# Shaping a nanobody's interface with a RES domain protein

The starting design is a nanobody that rests its CDR2 and CDR3 loops against a RES domain-containing protein from Xanthomonadales. Every structure and outcome here is computed, not measured.

Target sequence: MCWPPTRIAFWRPRSANTVRKRMPAGKPWVSKPPAMRPLAVGPIYWHVYHADYPPLSANPFSKARLALVDPEGGKKSPFGMFYLASDFAGALWEVVLRYVEPDDARNVRVDIATLAGMRAVRLRLRRDGAPVLELGQPGLRMLFAADSPESVAVASLIAEPDHHKTHTEAARLREDLIRVGVGDMPVLAWPSRQHNPSTVYLAYAPPMAADWWELVDEPQPLDTPAGHALIRAELERCGFHWVPLETNATPPPEEP

Starting nanobody: QVQLVESGGGLVQSGDSLRLSCTASGRSFSGLDMGWYRQAPGKRRELVADILWYGSTEYADSVKGRFTISRDNTKDTVYLQMNSLKPEDTAVYYCNAAHELVPLEYWGKGTQVTVSS

Modelled complex:
């Protein structure tokens, strides 16, 4: 029996690996102004922020998925990124739970120091919604045929764990939109990598502004006993058990 | 009170190495992206290197292969190992911490690095 090279014997499925590119070189995101649906007015959108900033502040320092970073490699983008989730679970998993790793007993350790100053707020659009470019299915069909190499590349982009690798494509998207006469960045929408049933929205500022949003309720602090109880409830809903960090005197799990 | 304190700057000769450290206090930084920026006189502040909270790194083209960023979350510390230093690397080096999703940013006061010919 011939001994084949190890990478041949252990290789990943060809079809998945051969089409996991971001976007094919030379292929634009759009070749004409895309037909886009408005961001829905009636739903509640969830946003997490830090108490040192106003709740509707966009983040010009973001290096998260599809951020428009400073093209000169500086510190502050000319755009602010404003991330929203379709529900509370999405907001929690995207912002404060993304680094947790369960052990074999499904215990998780959330470092409560990372919650300091964090607040969740419920938002409703005040007026007609801005256009949404849908990067998940089925809406992605407005840009690319289903199962096309381009659709697979976008699926790979929204699943990419290293956000640095998404920034070049975000910049290309902006350039392609400008080329076809769309001057304002649309809201982007995609399924959350951190909590798959949730949708993530990214609004760029500009054009996003604080007057787009109505706060539905008082913000919910995440660093209080009540906030911890909400986070524990979400973890338990997922079958995880919040246990204390050994060195930080993390509150013990609540007994049933 | 959240603070970032840089150390390890100084005067060195071309070709030397330096190791910068930035220690955070007042909160855990394990969930924050961290980075080093520099500003030479009359120049704009520019990214040198960053390290995202999950360990992904990025470098300015001018320092690739010479500088290495790393972090130790148990000490709330980020490091910049600077090898093969050039006079062009002379600048004030600033530590930065920022949340990728939530508007939240901290800067250190900076540490001077001077590389003589």
């Amino acid at each position: 029996m011939c001994w084949p090279p190890t990478r041949i014997a252990f290789w990943r499925p060809r079809s998945a690996n051969t089409v996991r590119k971001r976007m094919p070189a030379g292929k634009p995101w759009v070749s004409k102004p895309p037909a886009m649906r408005p961001l829905a007015v009636g739903p509640i959108y969830w946003h997490v922020y830090h108490a040192d900033y106003p709740p509707l502040s966009a983040n010009p320092f973001s290096k998260a998925r599809l951020a428009l970073v400073d093209p000169e490699g500086g510190k502050k983008s000319p755009f602010g990124m404003f991330y929203l989730a379709s529900d509370f679970a999405g907001a929690l998993w995207e912002v404060v739970l993304r680094y947790v790793e369960p052990d074999d007993a499904r215990n998780v350790r959330v470092d409560i120091a990372t919650l300091a100053g964090m607040r969740a707020v419920r938002l409703r659009l005040r007026r007609d919604g801005a256009p949404v470019l849908e990067l998940g299915q089925p809406g992605l069909r407005m840009l690319f045929a289903a199962d096309s190499p381009e659709s697979v590349a976008v699926a790979s982009l929204i699943a990419e764990p290293d956000h640095h690798k998404t920034h070049t494509e975000a910049a290309r998207l902006r350039e392609d939109l400008i080329r076809v006469g769309v001057g304002d960045m649309p809201v982007l929408a995609w399924p959350s990598r951190q909590h798959n049933p949730s949708t993530v929205y990214l609004a760029y500022a500009p054009p996003m502004a604080a007057d787009w949003w109505e706060l539905v309720d008082e913000p919910q602090p995440l660093d209080t006993p009540a906030g911890h109880a909400l986070i524990r409830a979400e973890l338990e809903r997922c079958g995880f058990h919040w246990v204390p960090l050994e060195t930080n005197a993390t509150p013990p799990p609540e007994e049933p | 009170q959240v603070q970032l304190v840089e150390s390890g700057g100084g005067l060195v000769q071309s070709g030397d190495s330096l190791r910068l450290s930035c220690t955070a206090s007042g909160r855990s930084f394990s969930g924050l992206d961290m980075g080093w920026y520099r500003q030479a006189p009359g120049k704009r502040r520019e990214l040198v290197a960053d390290i995202l909270w999950y360990g992904s790194t990025e470098y300015a083209d001018s320092v690739k292969g010479r500088f290495t960023i790393s972090r130790d979350n148990t000490k709330d510390t980020v490091y910049l190992q600077m090898n093969s230093l050039k006079p062009e690397d002379t600048a004030v080096y600033y530590c930065n911490a920022a949340h990728e999703l939530v508007p939240l940013e901290y800067w250190g006061k900076g540490t001077q690095v001077t590389v003589s010919s």

Numbering is sequential along each chain. The binder's CDR3 lies along the target loop from Y53 to A64 and reaches target Y83, V95 and M118, while CDR2 meets target K63, Y99 and P161 to H164. Each round mutates the parent, the best design so far, which is replaced only when a variant outperforms it.

## The CDR3 tip and neighbouring CDR2

Round 1 makes E100I/L104V. Binder E100 forms a salt bridge with target R98 and hydrogen bonds with N59, S62 and H163; binder L104 touches target H50 and Y53. The predicted binding verdict: steady. I100 only grazes target N59, but the pose shifts and binder R27 pairs with target D52, which may offset the loss.

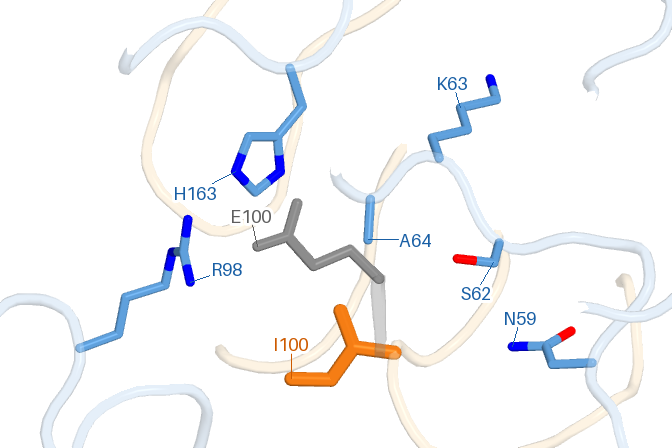
E100I near target N59, R98 and H163, with the old side chain gray, the new one orange and target residues blue. The close-ups each come from a single predicted structure, whose polar contacts are dashed; the text goes by what most predictions agree on, which may be fewer bonds.

Round 2 tries D50E/L101A. Binder D50 bonds with target K63 and H164, and L101 nestles against target A64, Y83 and V95. In the model, the pair appears to impair binding severely. E50 keeps the salt bridge but loses target H164, and A101 reaches only target V95, probably leaving a hydrophobic pocket underfilled.

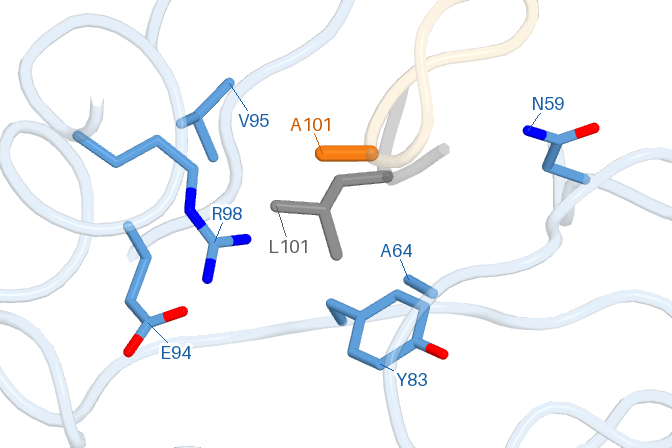
L101A beside target A64, Y83 and V95.

Round 3 introduces L52R/S56N/Y106P. L52 rests on target K63 and H164, S56 hydrogen-bonds to target D162 and H164, and Y106 skims target H50 and D52. This form is predicted to perform far worse than the parent. The pose shifts and none of the new residues makes firm contact. Arginine may be unwelcome beside the target's positive K63.

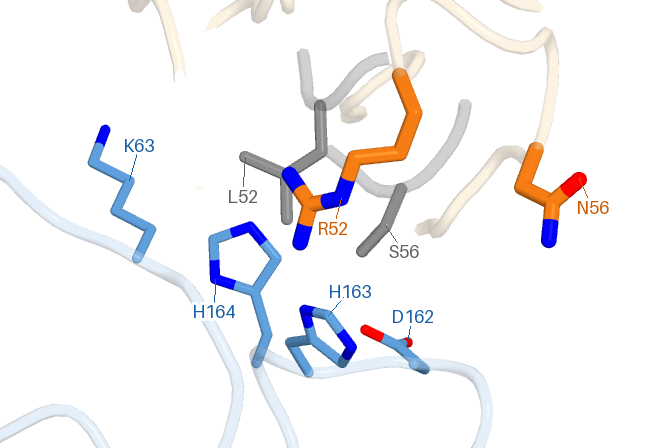
L52R/S56N near target K63, D162 and H164.

Round 4 makes E100Y/L101F, changing the partners of target R98 and of the Y83 pocket. With these mutations, predicted engagement is greatly impaired. Both rings lie against target R98, and the salt bridge disappears. Adjacent aromatics may be too bulky here.

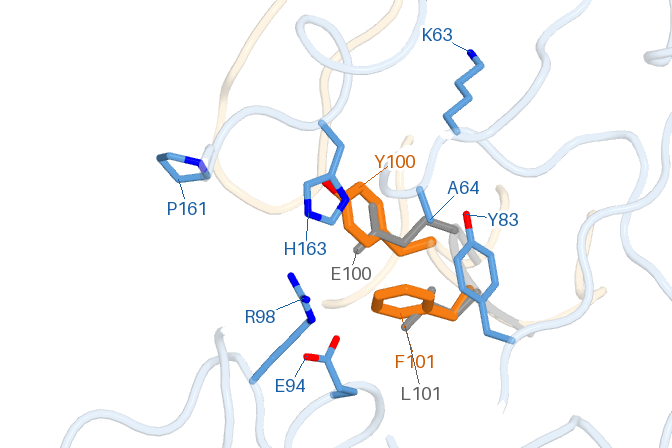
E100Y/L101F among target A64, Y83 and R98.

Round 5 alters the same contacts with E100I/L101N. Following this change, the binder is expected to bind far less tightly. No reliable pose emerges, so new contacts cannot be read, though polar asparagine plausibly suits the pocket poorly.

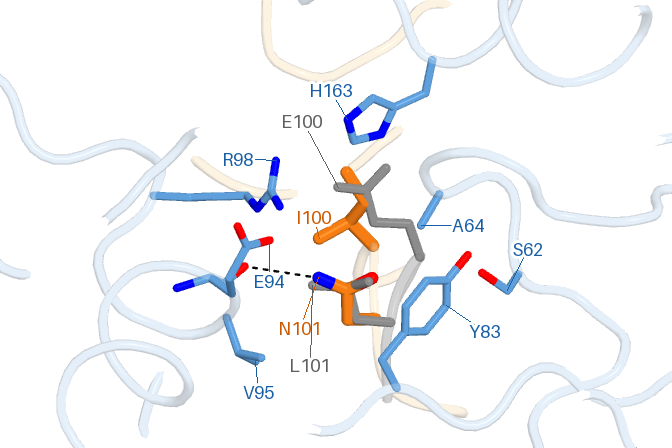
E100I/L101N with target Y83, V95 and R98.

Round 6 tests D50G/L104W, replacing the salt bridge partner of target K63 and the leucine on target H50 and Y53. If these are introduced, binding is predicted to weaken sharply. The binder's placement becomes uncertain; the missing charge or the added bulk could be responsible.

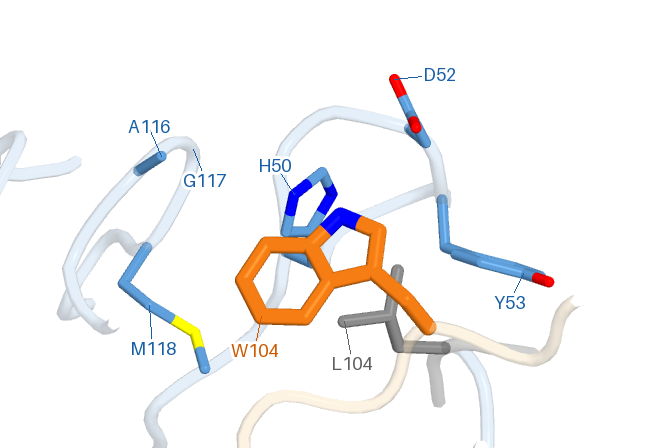
L104W, laid onto the parent's pose, near target H50, Y53 and M118.

Round 7 makes S56R/L101M, at the serine bonded to target D162 and H164 and at the pocket leucine. The computed binding verdict: worsened. In a shifted pose, R56 pairs with target D162 but approaches target K165, while M101 loses target A64. Charge repulsion and a looser fit may outweigh the new salt bridge.

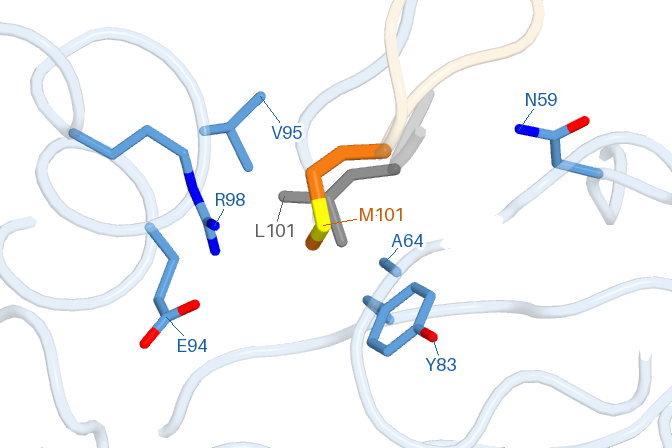
L101M beside target A64, Y83 and V95.

Round 8, G31D/S56G/L101F, revisits those sites and includes a glycine that brushes target T114. The set appears to leave modelled binding about unchanged. D31 settles on target T114 and F101 adds target R98 to the pocket contacts, perhaps balancing the serine's lost hydrogen bonds.

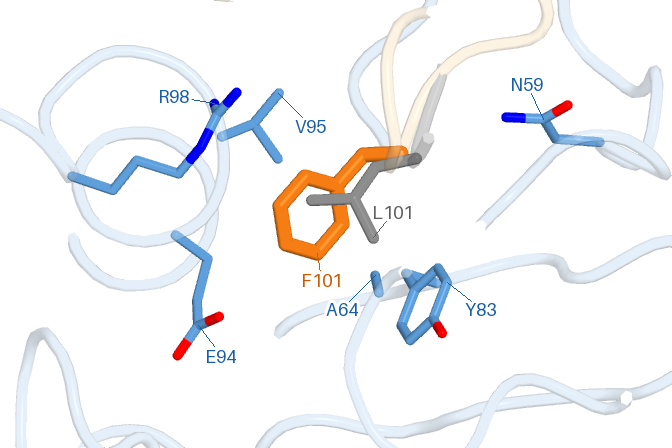
L101F beside target Y83, V95 and R98.

## The CDR2 flank and CDR1

Round 9 introduces Y54L/S56Y. Y54 hydrogen-bonds to the target backbone at P161 and H163, and S56 to target D162 and H164. This form is predicted to perform better than the parent, and replaces it. L54 touches target P161, and Y56 covers target P161 and D162. This patch seems to accept broad packing in place of hydrogen bonds, though neither mutation is tested alone.

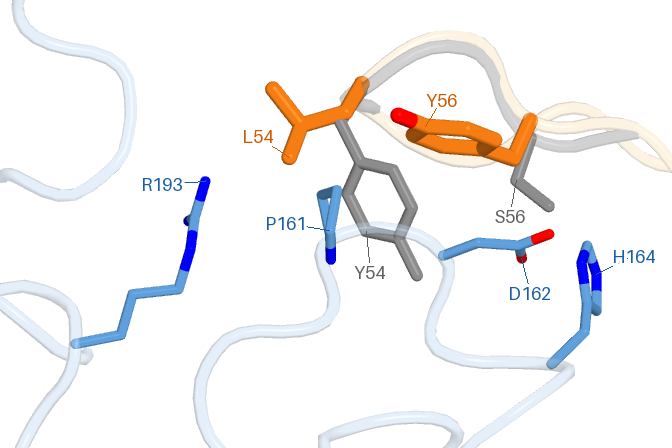
Y54L/S56Y near target P161, D162 and H164, with the old binder laid onto the new pose.

Round 10 tries R27Y/E58S. R27 now lies against target T114, and E58 against target H164. If the binder takes these on, engagement is expected to be preserved. Y27 makes only glancing contact and S58 still meets target H164, suggesting that neither original charge is essential here.

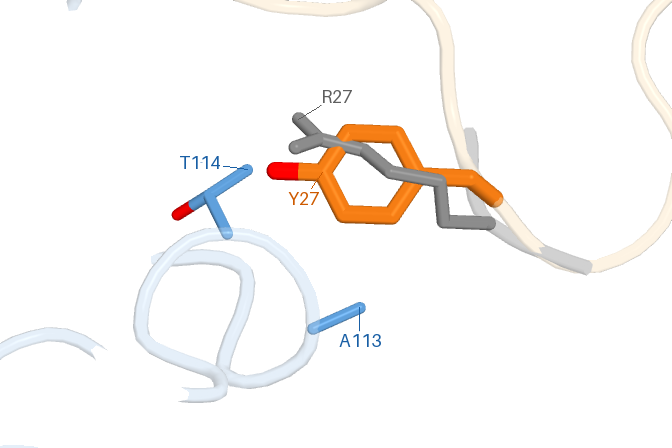
R27Y near target A113 and T114, with the old binder laid onto the new pose.

## The hydrophobic contacts

Round 11 makes L101F/V102I. In this parent, L101 touches target A64, Y83, E94 and V95, and V102 touches target Y49, H50 and M118. Following the change, the binder is predicted to bind more tightly, and both mutations carry forward. The pose shifts, F101 occupies the pocket, and I102 meets target H50, Y53 and M118 while its backbone bonds to target N59. Together, the larger side chains probably fill this surface better.

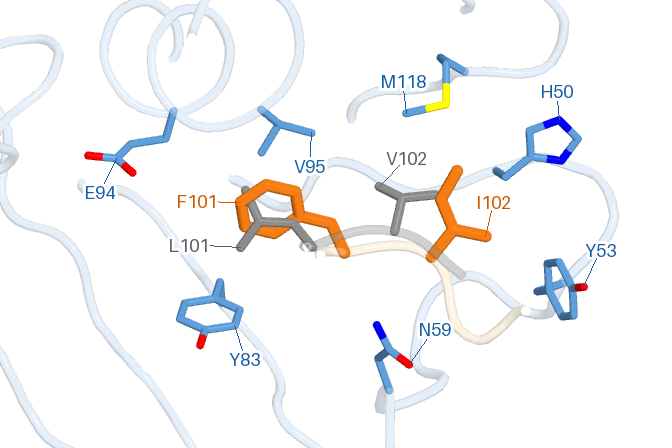
L101F/V102I among target H50, Y53, Y83 and M118.

Round 12 tests W53F/E58K/A98V. W53 leans on target Y99, E58 on target H164, and A98 scarcely reaches target F61. With these introduced, computed binding improves, and this variant becomes the parent. F53 and K58 keep the same partners, while V98 fits against target F61 and K63. Filling that gap is a plausible cause, but the mutations' effects cannot be separated.

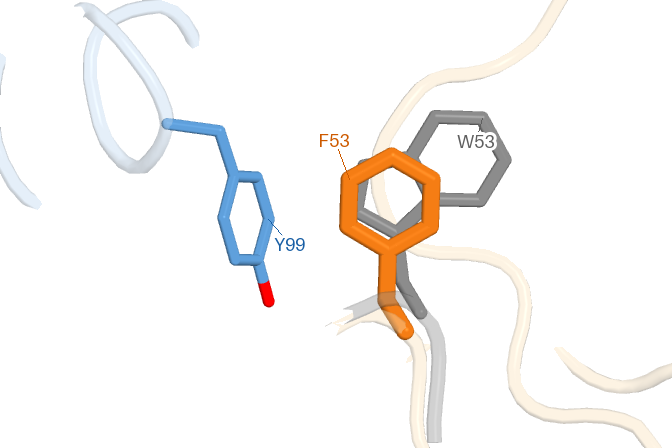
W53F beside target Y99.

Round 13 makes I102V/P103G. I102 contacts target H50, Y53 and M118, and P103 sits on target Y53 and N59. The predicted binding verdict: much worsened. The pose moves, V102 trades target Y53 for V48 and Y49, and G103 offers only a backbone bond to target Y53. Exchanging rigid proline for flexible glycine likely loosens the loop.

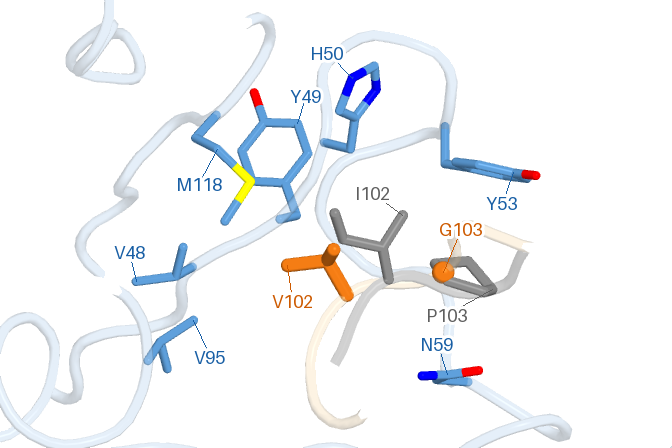
I102V/P103G near target H50, Y53 and N59.

## Around target K63 and Y53

Round 14 introduces D33I/Y56L/K58Q. D33 touches target K63, Y56 target P161 and D162, and K58 target H164. The combination appears to impair modelled binding greatly. I33 and Q58 retain their partners, but L56 loses target P161. Losing the ring, or the acid beside target K63, may explain the drop.

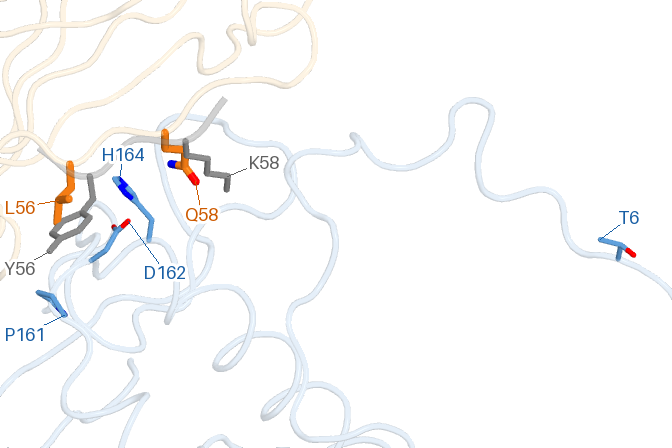
Y56L/K58Q near target P161, D162 and H164.

Round 15 tries L52D/E100M. L52 lies against target K63, H163 and H164, and E100 bonds with target R98 and Y99. This form is predicted to fare far worse than the parent. The binder's new D52 sits near the like-charged target D162, and M100 keeps its backbone bonds without the salt bridge. Repulsion is a reasonable suspect, since round 1 tolerates losing that bridge.

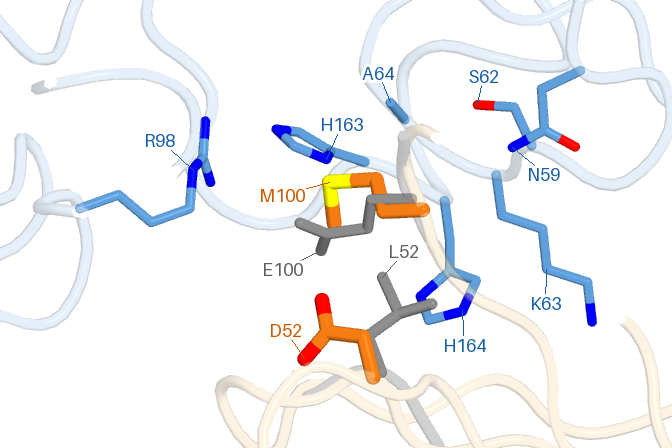
L52D/E100M among target K63, R98 and H164.

Round 16 makes G26D/L104E. G26 has no lasting target contact, and L104 now only brushes target Y53, N59 and F61. If the binder takes these on, engagement is expected to suffer. D26 stays clear, while E104 hydrogen-bonds to target Y53. These contacts do not explain the decline, although binder R27 also loses a salt bridge to target D52.

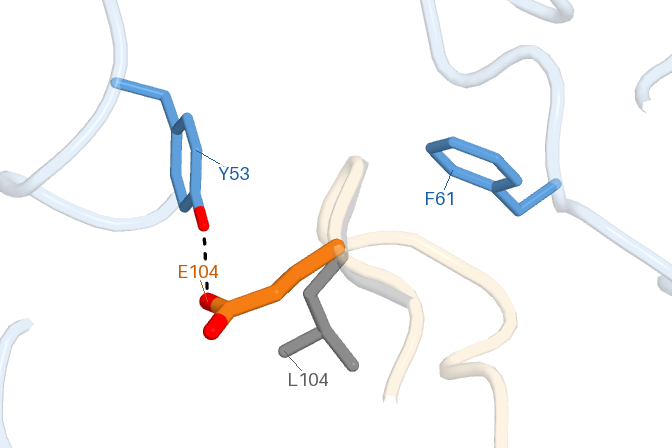
L104E beside target Y53 and F61.

Round 17 tests S30M/D50G/P103S. S30 grazes target Y99 and T114, D50 bonds with target K63 and H164, and P103 rests on target Y53 and N59. Following these mutations, predicted binding is far weaker. There is no dependable pose to inspect. The same happens with D50G in round 6, which implicates that mutation without isolating it.

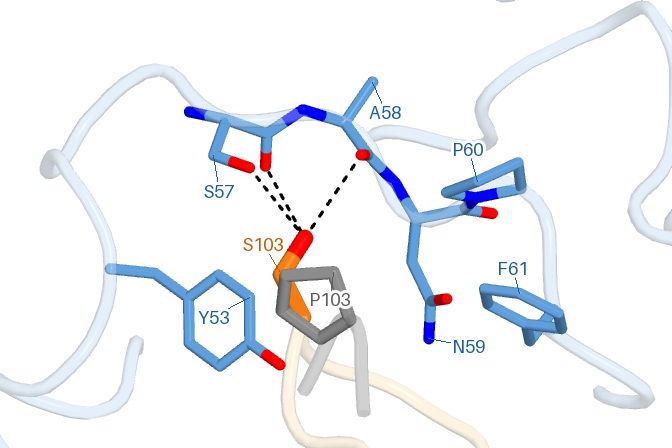
P103S with target Y53, N59 and F61.

## What this target wants from a binder

The best design comes from round 12. It carries W53F/Y54L/S56Y/E58K/A98V/L101F/V102I and is predicted to bind far better than the start, with a confidently modelled interface.

Final nanobody: QVQLVESGGGLVQSGDSLRLSCTASGRSFSGLDMGWYRQAPGKRRELVADILFLGYTKYADSVKGRFTISRDNTKDTVYLQMNSLKPEDTAVYYCNAVHEFIPLEYWGKGTQVTVSS

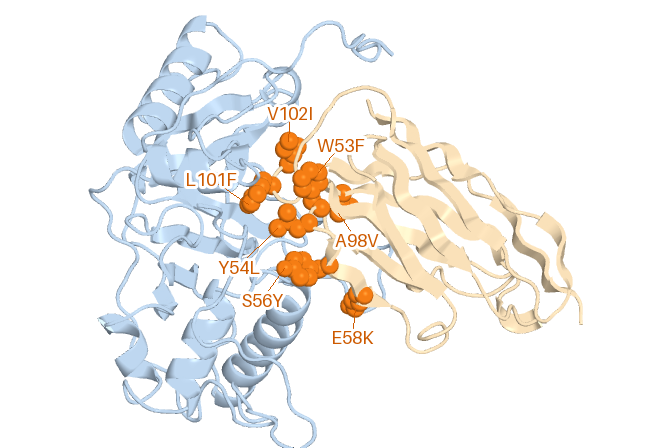
The final complex, with the target pale blue, the binder pale orange and side chains that differ from the start as orange spheres.

The predictions favor a snug, hydrophobic CDR3: valine at 98 against target F61 and K63, phenylalanine at 101 against target A64, Y83 and V95, isoleucine at 102 against target H50, Y53 and M118, and proline at 103. Binder E100 complements target R98, though one variant does as well without it.

In CDR2, they favor aspartate at 50 for target K63 and H164, leucine at 52 beside it, nonpolar residues at 53 and 54 on target Y99, and tyrosine at 56 over target P161 and D162. Binder position 58 accepts varied side chains.

They disfavor variants that replace binder D50 or P103, put a charge at 52 or an acid at 104, make 101 small or polar, or place rings at both 100 and 101. Because every round combines mutations, each single-position preference remains an inference.